User: Here is the target, formamidopyrimidine-DNA glycosylase from the Parcubacteria group: MPELPEVETTKRGLEKTVLGLAIKDVWTDLSTKDKRKRDTVANPRYFKVFKKEILNKKVISVERRAKNILINLSSGKTVLVHMKMTGYLFYGKNPKIKFAHVIFSLSNKYYLVFSDIRKFGKITLLDTKTAHDTKHLNNVGPEPLEKQFTITNLKLVKDPRARLKQF

And the starting design, an 84-residue minibinder: MNRDGYRVDYANGKITDKDGDEYEIFQTMLPETYEEILEAEEDLEIFIAELDPEEEAALREYFRLRLEEVRAMKREAERERRRQ

This is the structural model for those sequences.
């Protein structure tokens, strides 16, 4: 099965590049009112909380679950990257990648860039302790994540990309 | 390094562009169904067309090799469908 070796290679590659690094900033150009994407970085209100939760947190491990990459952080939170077959992650010093939609600025001055030409996959934040339980809930809505963020405490921010525009 | 001043190590997902910038490229999925193969082929063609042939030549070559891989999957899938 050629897909298994390539998926394992991706996990090992991410481990060799981002493990131990802190996330110093995150940028997105995604902005939608689509209720199906309410609990993803494509919602600016969600993104504001997402960014606050991951800033200055270190990557302590990387896991794969089916089509998802799990980036476990020192805070006990996990960045879930759900990729479609057209999504790519780039690691390098130049963040200017065609169709880049989410850019993580890392403590070594490198970037992890999520690029996708079609509909982007989903990037969300999970509690690491419950992330393993989501294998039973992959098709379930974002309700566990909503509890983690306490949506009623979100402040309205229209432009989460302001800091990254300087790149 | 090739004659055009860039390098592509497709098997390891590593490129060095003409300016010496290094990238690692990760993707988590291969297309599994015939529909997914056709979609991936179309997306790669569009992505390659958007890359500058001079300034982004290394990335263009990487995705050209990926497209060849997807097209090989397409040919195999078409052979399977004819056997039914």
């Amino acid at each position: 099965m050629p897909e298994l070796p390539e998926v394992e290679t991706t996990k090992r590659g991410l481990e060799k590049t981002v493990l131990g690094l802190a996330i110093k900033d995150v940028w997105t150009d995604l902005s939608t009112k689509d209720k199906r994407k309410r609990d993803t970085v494509a919602n600016p209100r969600y993104f504001k909380v997402f960014k606050k939760e991951i800033l200055n947190k270190k990557v302590i491990s990387v896991e794969r679950r089916a089509k998802n990459i799990l980036i476990n952080l020192s805070s006990g939170k996990t960045v879930l990257v759900h990729m479609k077959m057209t999504g790519y992650l780039f690691y390098g010093k130049n963040p200017k990648i065609k169709f880049a939609h989410v850019i993580f600025s890392l403590s070594n001055k490198y970037y992890l860039v999520f690029s996708d030409i079609r509909k982007f996959g989903k990037i969300t934040l999970l509690d690491t302790k419950t992330a393993h339980d989501t294998k039973h809930l992959n098709n379930v809505g974002p309700e566990p994540l909503e509890k983690q963020f306490t949506i009623t405490n979100l402040k309205l921010v229209k432009d989460p990309r302001a800091r990254l525009k300087q790149f | 390094m090739n004659r055009d001043g860039y390098r592509v190590d497709y098997a390891n997902g590593k490129i060095t562009d003409k300016d010496g910038d290094e990238y690692e490229i990760f993707q988590t999925m291969l297309p599994e169904t015939y529909e997914e193969i056709l979609e991936a082929e179309e997306d790669l063609e569009i992505f390659i067309a958007e890359l500058d042939p001079e300034e982004e030549a290394a990335l263009r070559e990487y995705f050209r090799l990926r497209l060849e891989e997807v097209r090989a999957m397409k040919r195999e899938a078409e052979r399977e469908r004819r056997r039914q």

What does the site look like?

Advisor: The binder's third strand pairs with the target's strand at L89 and Y91, and the following loop lies near the target's K67, M83 and M85. Two binder helices cover the target's Y88, F90 and nearby loops bearing K98 and R118. All structures and binding outcomes here are computed, not measured.

User: Is the first candidate, M29L/E56Q, a predicted improvement or a regression?

Advisor: A large regression, with no reliable placement on the target. Binder M29 had rested against the target's K67, K84 and M85, and E56 had formed a salt bridge with its K98. Leucine is branched and glutamine uncharged, so either swap could be responsible.

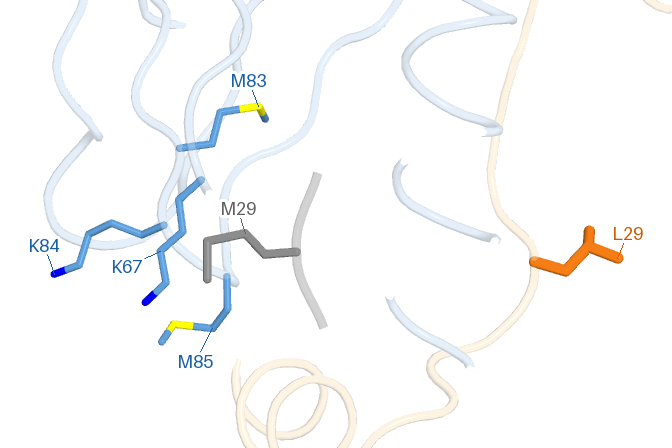
M29L overlaid on the earlier pose by K67, K84 and M85, with the old side chain gray, the new one orange and target residues blue. The close-ups each come from a single predicted structure, whose polar contacts are dashed; the text goes by what most predictions agree on, which may be fewer bonds.

User: After T28V/A40F, is the binder expected to bind more or less avidly?

Advisor: Less avidly. V28 keeps threonine's contacts with the target's I69 and M83, and F40 leans on the target's M85, which alanine only grazed. However, binder D43 leaves the target's I117, and E50 loses a hydrogen bond to the target's K98 backbone. The bulky ring may nudge the first helix, though neither swap is isolated.

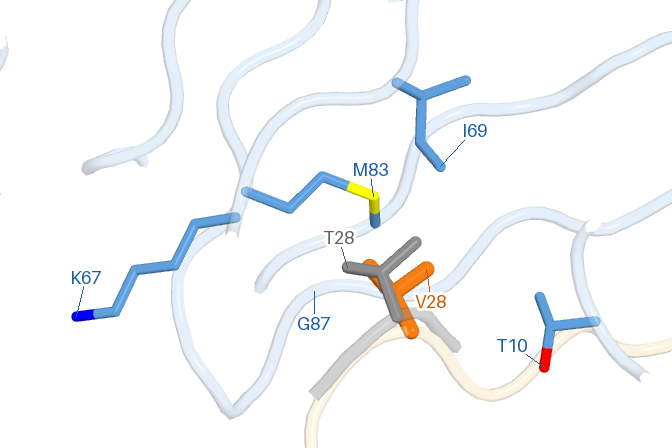
T28V with the target's K67, I69 and M83.

User: Does L30D retain less predicted affinity than the best design so far?

Advisor: Yes, far less, and the model finds no dependable pose. Binder L30 lay against the target's E6. Aspartate removes that hydrophobic surface and would put a negative charge beside another, a likely reason for the loss.

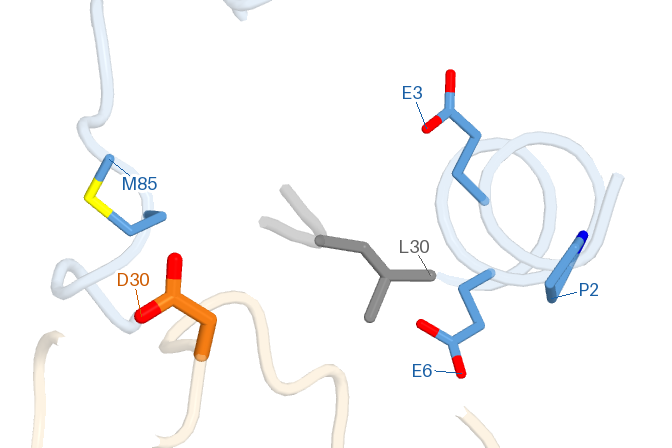
L30D overlaid on the earlier pose near the target's P2, E3 and E6.

User: Does E69D reduce the binder's modelled hold?

Advisor: No, the hold is essentially unaffected. Binder E69 sat near the like-charged E6 of the target, whereas the shorter aspartate touches the target's L156. Binder E42 also loses its salt bridge to the target's R118. These changes may offset each other or simply matter little. The starting design stays.

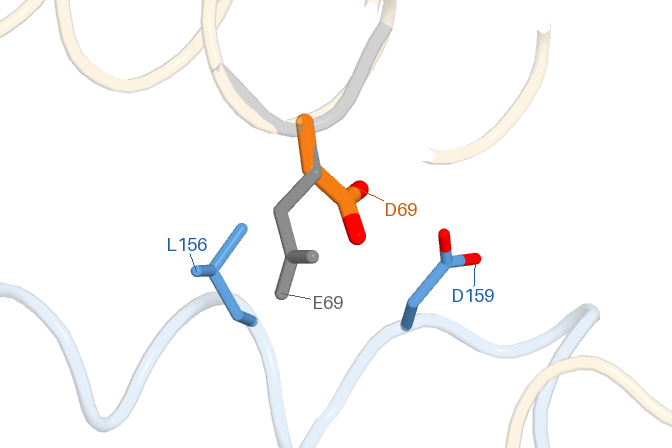
E69D near the target's L156 and D159, with the old binder overlaid on the new pose.

User: Claim: F26Y/E56S and the best design so far are predicted to bind about equally. True or false?

Advisor: False; this candidate binds worse in the model. Y26 keeps phenylalanine's contacts with the target's T10, G13, L14, L89 and Y91, adding hydrogen bonds to its T17 and G13 backbone. But S56 gives up the salt bridge to the target's K98, and binder E50 loses its hydrogen bond there. Losing those links may outweigh the hydroxyl's gains, though tyrosine itself could be a cost.

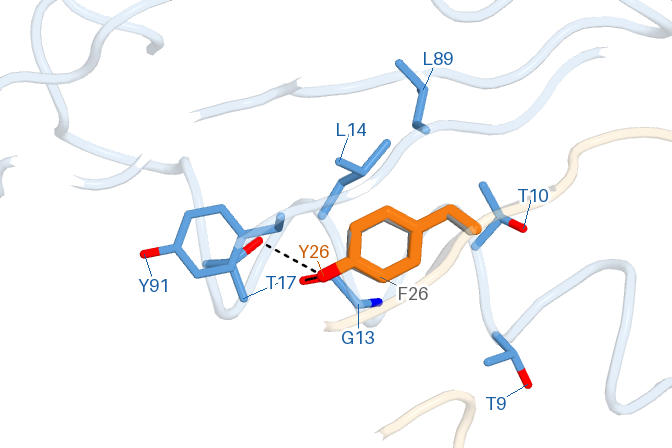
F26Y among the target's G13, L14, T17 and L89, with the old binder overlaid on the new pose.

User: Is L59M a step forward or back for predicted binding?

Advisor: Forward, and it becomes the best design so far. Both side chains, on the binder's second helix, contact the target's F90, but flexible methionine may fit the ring more closely. Binder Q27 trades a hydrogen bond with the target's T10 for one with its M85 backbone, and R66 loses a salt bridge to the target's E6. The contacts alone don't explain the gain.

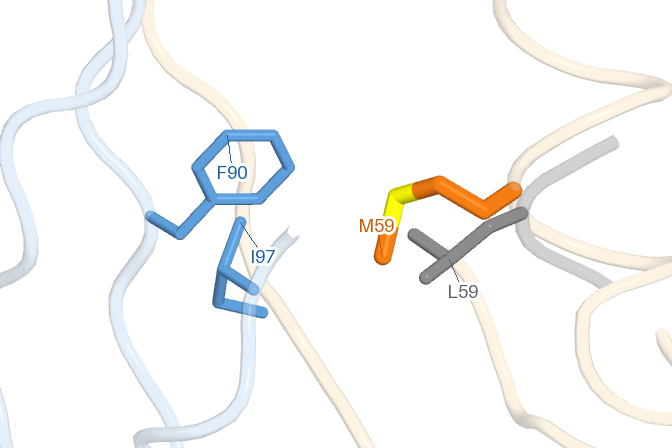
L59M beside the target's F90 and I97.

User: With E24H/M29Q added, is modelled binding tighter or looser?

Advisor: Apparently neither, so L59M alone carries forward. H24 preserves the backbone pairing with the target's Y91, and its ring now contacts that residue and the target's T17. Q29 touches the target's K67 and M85, as methionine did. The binder shifts and Q27 loses its new hydrogen bond, which might cancel a gain.

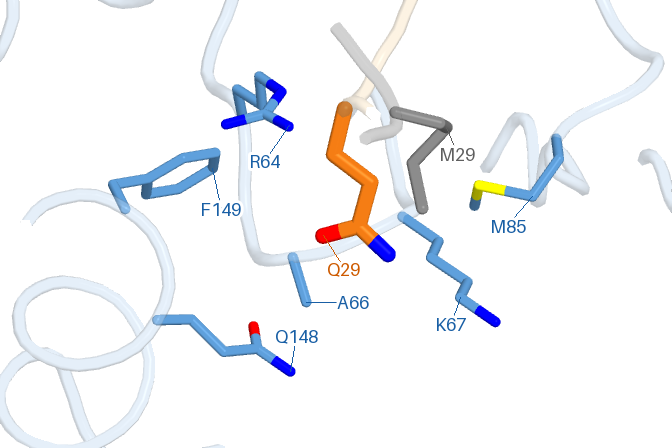
M29Q near the target's K67 and M85, with the old binder overlaid on the new pose.

User: Does Y23I/E24H retain less predicted affinity?

Advisor: No, it holds more and becomes the best design so far. Binder Y23 lay against the target's N94 and I97, while I23 meets its F90, joining binder I25, M59 and F63 around that ring. H24 again contacts the target's T17 and Y91. The pose moves, and binder D21 gains a salt bridge to the target's K93. Since H24 brought no gain alongside M29Q, isoleucine is a plausible driver, but it isn't tested alone.

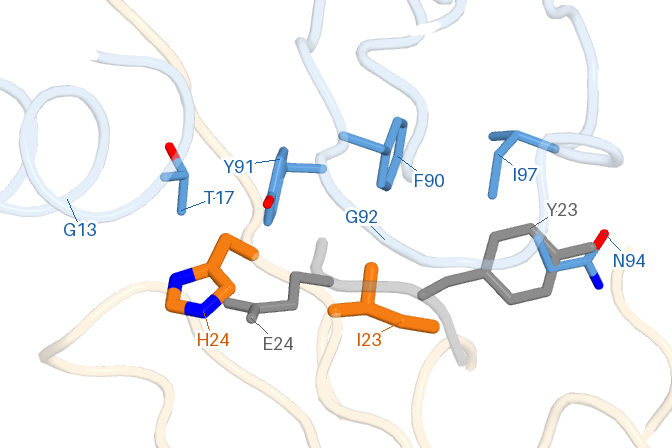
Y23I and E24H with the target's T17, F90, Y91, N94 and I97.

User: Does M29Q/A72E loosen the predicted grip?

Advisor: No, the grip is about the same, and neither swap is kept. In a shifted pose, Q29 adds the target's M85 to methionine's K67 contact. Binder A72 only brushed the target's F167, and E72 makes no lasting contact, so little seems at stake there.

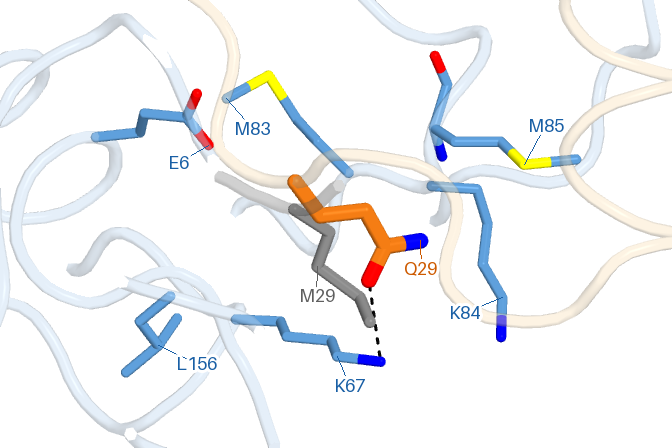
M29Q with the target's K67, M83, K84 and M85.

User: Claim: M29Q alone matches the best design so far in predicted binding. True or false?

Advisor: True, roughly. Glutamine reaches the target's K84 and M85 as well as K67, yet the extra contact brings no advantage. A flexible polar side chain seems to serve as well as methionine in this binder loop. M29 stays.

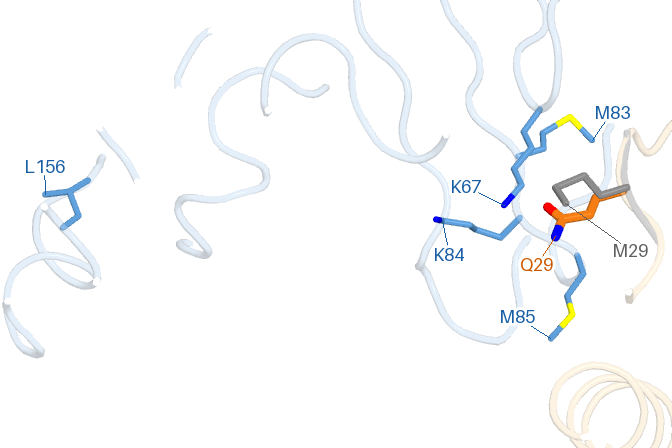
M29Q beside the target's K67, K84, M85 and L156.

User: Is E61D/A72E a computed improvement or a regression?

Advisor: Neither; it performs on par. Binder position 61 goes from no persistent contact to skimming the target's F167, while position 72 does the reverse. Both appear peripheral, and neither swap is adopted.

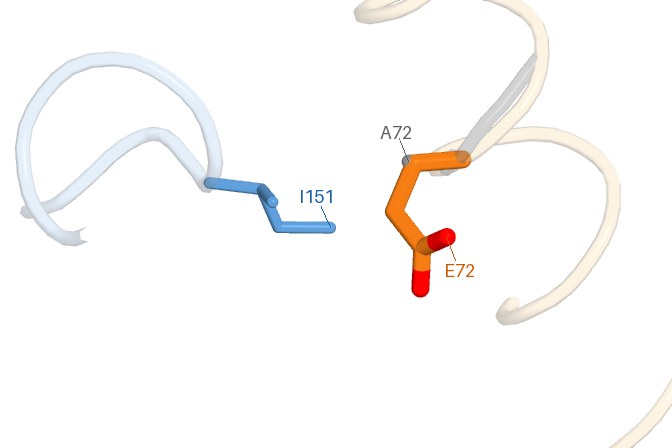
A72E near the target's I151, with the old binder overlaid on the new pose.

User: After Y10L, is binding predicted to be more or less avid?

Advisor: It looks unchanged, so Y10 stays. Neither side chain in this binder loop stays in touch with the target, which fits the outcome even though the pose moves.

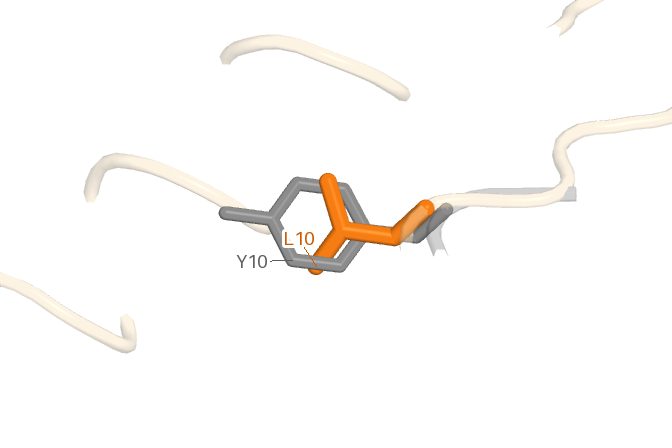
Y10L with the old binder overlaid on the new pose and no target residue close enough to draw.

User: Does E42I/E56K retain less affinity in the model?

Advisor: Yes, much less. The salt bridges from binder E42 and E56 to the target's R118 and K98 both vanish. As the binder shifts, D43 slips off the target's T86 and R118, and T28 leaves its I69; new contacts elsewhere don't compensate. E42's bridge disappeared harmlessly with E69D, so I suspect the lysine, which could repel the target's K98, but the swaps aren't separated.

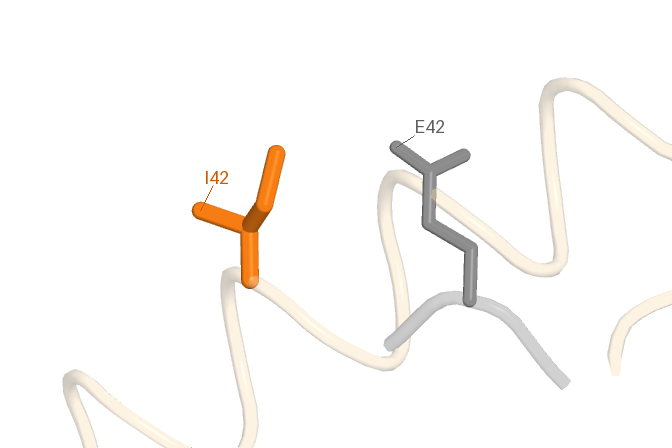
E42I with the old binder overlaid on the new pose and no target residue near enough to show.

User: Does E22R/E69W weaken the predicted hold?

Advisor: No, it is about level, and the best design so far stands. Binder position 22 only skims the target's Y91 and G92 with either charge. E69, which by now bridges to the target's R163 and touches its L164, becomes a tryptophan with no stable contact. The pose changes and binder R66 regains its bridge to the target's E6, perhaps compensating.

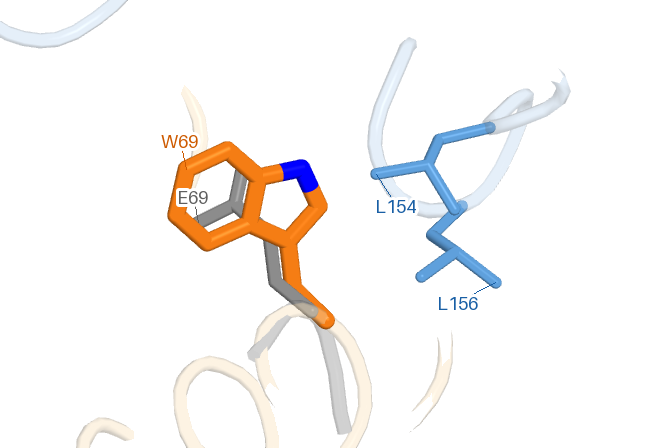
E69W near the target's L154 and L156, with the old binder overlaid on the new pose.

User: Claim: E36L leaves predicted binding about equal. True or false?

Advisor: False; it is far worse, with no trustworthy pose. E36, on the binder's first helix, rested on the target's M85. Leucine might seem a natural partner for methionine, so that contact doesn't explain the loss. Glutamate's charge may suit this lysine- and arginine-rich surface, or help the binder keep its shape.

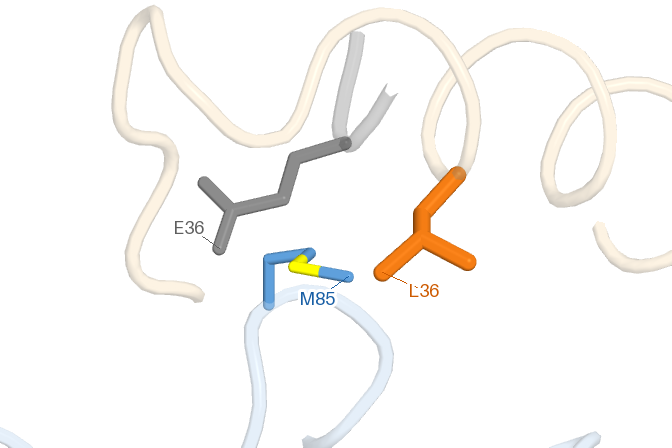
E36L overlaid on the earlier pose beside the target's M85.

User: Does E36Y/E69V move predicted binding up or down?

Advisor: Sharply down, again without a credible pose. The swaps replace the binder glutamates that met the target's M85 and R163. Position 69 tolerated aspartate and tryptophan, while 36 did not tolerate leucine, so E36Y is the likelier cause.

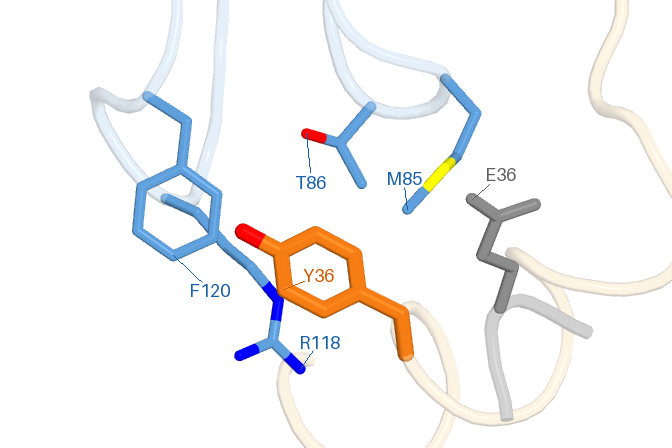
E36Y overlaid on the earlier pose near the target's M85, T86, R118 and F120.

User: After Q27A/E39L, is the modelled binding more or less avid?

Advisor: Apparently neither, and the swaps are dropped. A27 keeps glutamine's contact with the target's Y88, and a backbone hydrogen bond to its T10 forms. L39 settles against the target's M85 and R118, which glutamate only grazed. Binder L30 and R66 also engage the target's E6. More contacts again bring no predicted gain.

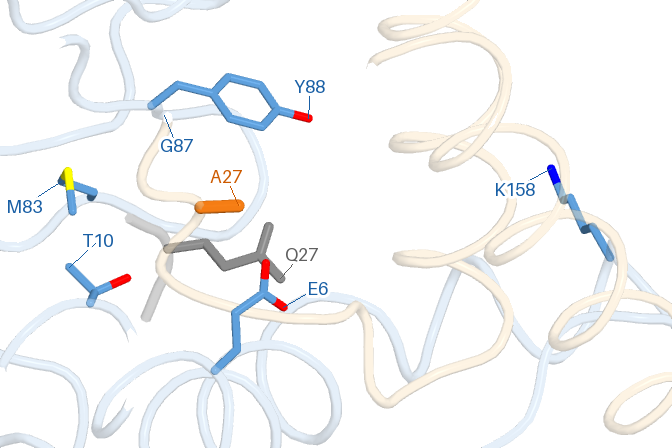
Q27A with the target's T10, G87 and Y88.

User: Does M29F/M73F retain less predicted affinity?

Advisor: No, about the same. F29 contacts the target's M85 instead of K67, and binder position 73 stays clear of the target either way. In the shifted pose, binder E32 bridges to the target's K67 and E39 meets its R118, while L51 leaves its K98. The exchanges seem to balance.

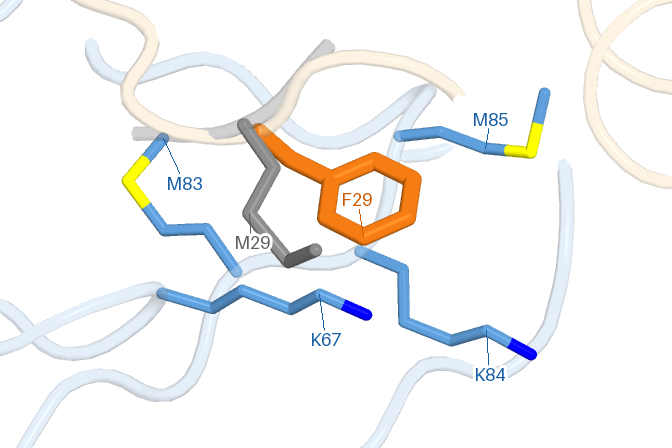
M29F by the target's K67 and M85, with the old binder overlaid on the new pose.

User: Which design is best overall?

Advisor: Y23I/E24H/L59M, which has a confidently modelled interface and is predicted to bind far better than the start: MNRDGYRVDYANGKITDKDGDEIHIFQTMLPETYEEILEAEEDLEIFIAELDPEEEAAMREYFRLRLEEVRAMKREAERERRRQ

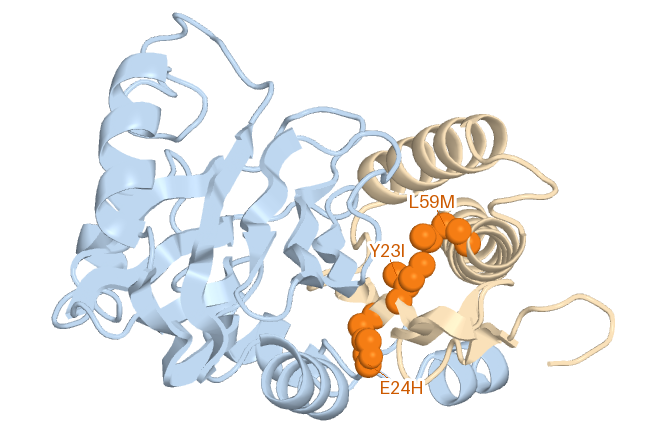
The whole final complex, target pale blue and binder pale orange, with side chains changed from the start as orange spheres.

User: So what does this target want from a binder?

Advisor: The predictions favor a strand whose backbone pairs with the target's Y91 and L89 through binder positions 24 and 26, with F26 against the target's T10, G13 and L14. They favor hydrophobic side chains around the target's F90: binder I23, I25, M59 and F63. Methionine at 59 is the only gain isolated to one swap; I23 and H24 succeed as a pair.

Around that core, the favored design puts binder T28 against the target's I69 and M83, and I46 and F47 against its I117 and F99. Acidic side chains meet the target's basic ones: D21 with K93, E42 and D43 with R118, and E56 with K98. Binder positions 10, 29, 69 and 72 look more permissive, though leucine at 29 remains in doubt.

The predictions argue against aspartate in place of binder L30, and against leucine or probably tyrosine in place of E36. They also favor keeping E56, since every candidate replacing it fares worse, although always alongside another swap.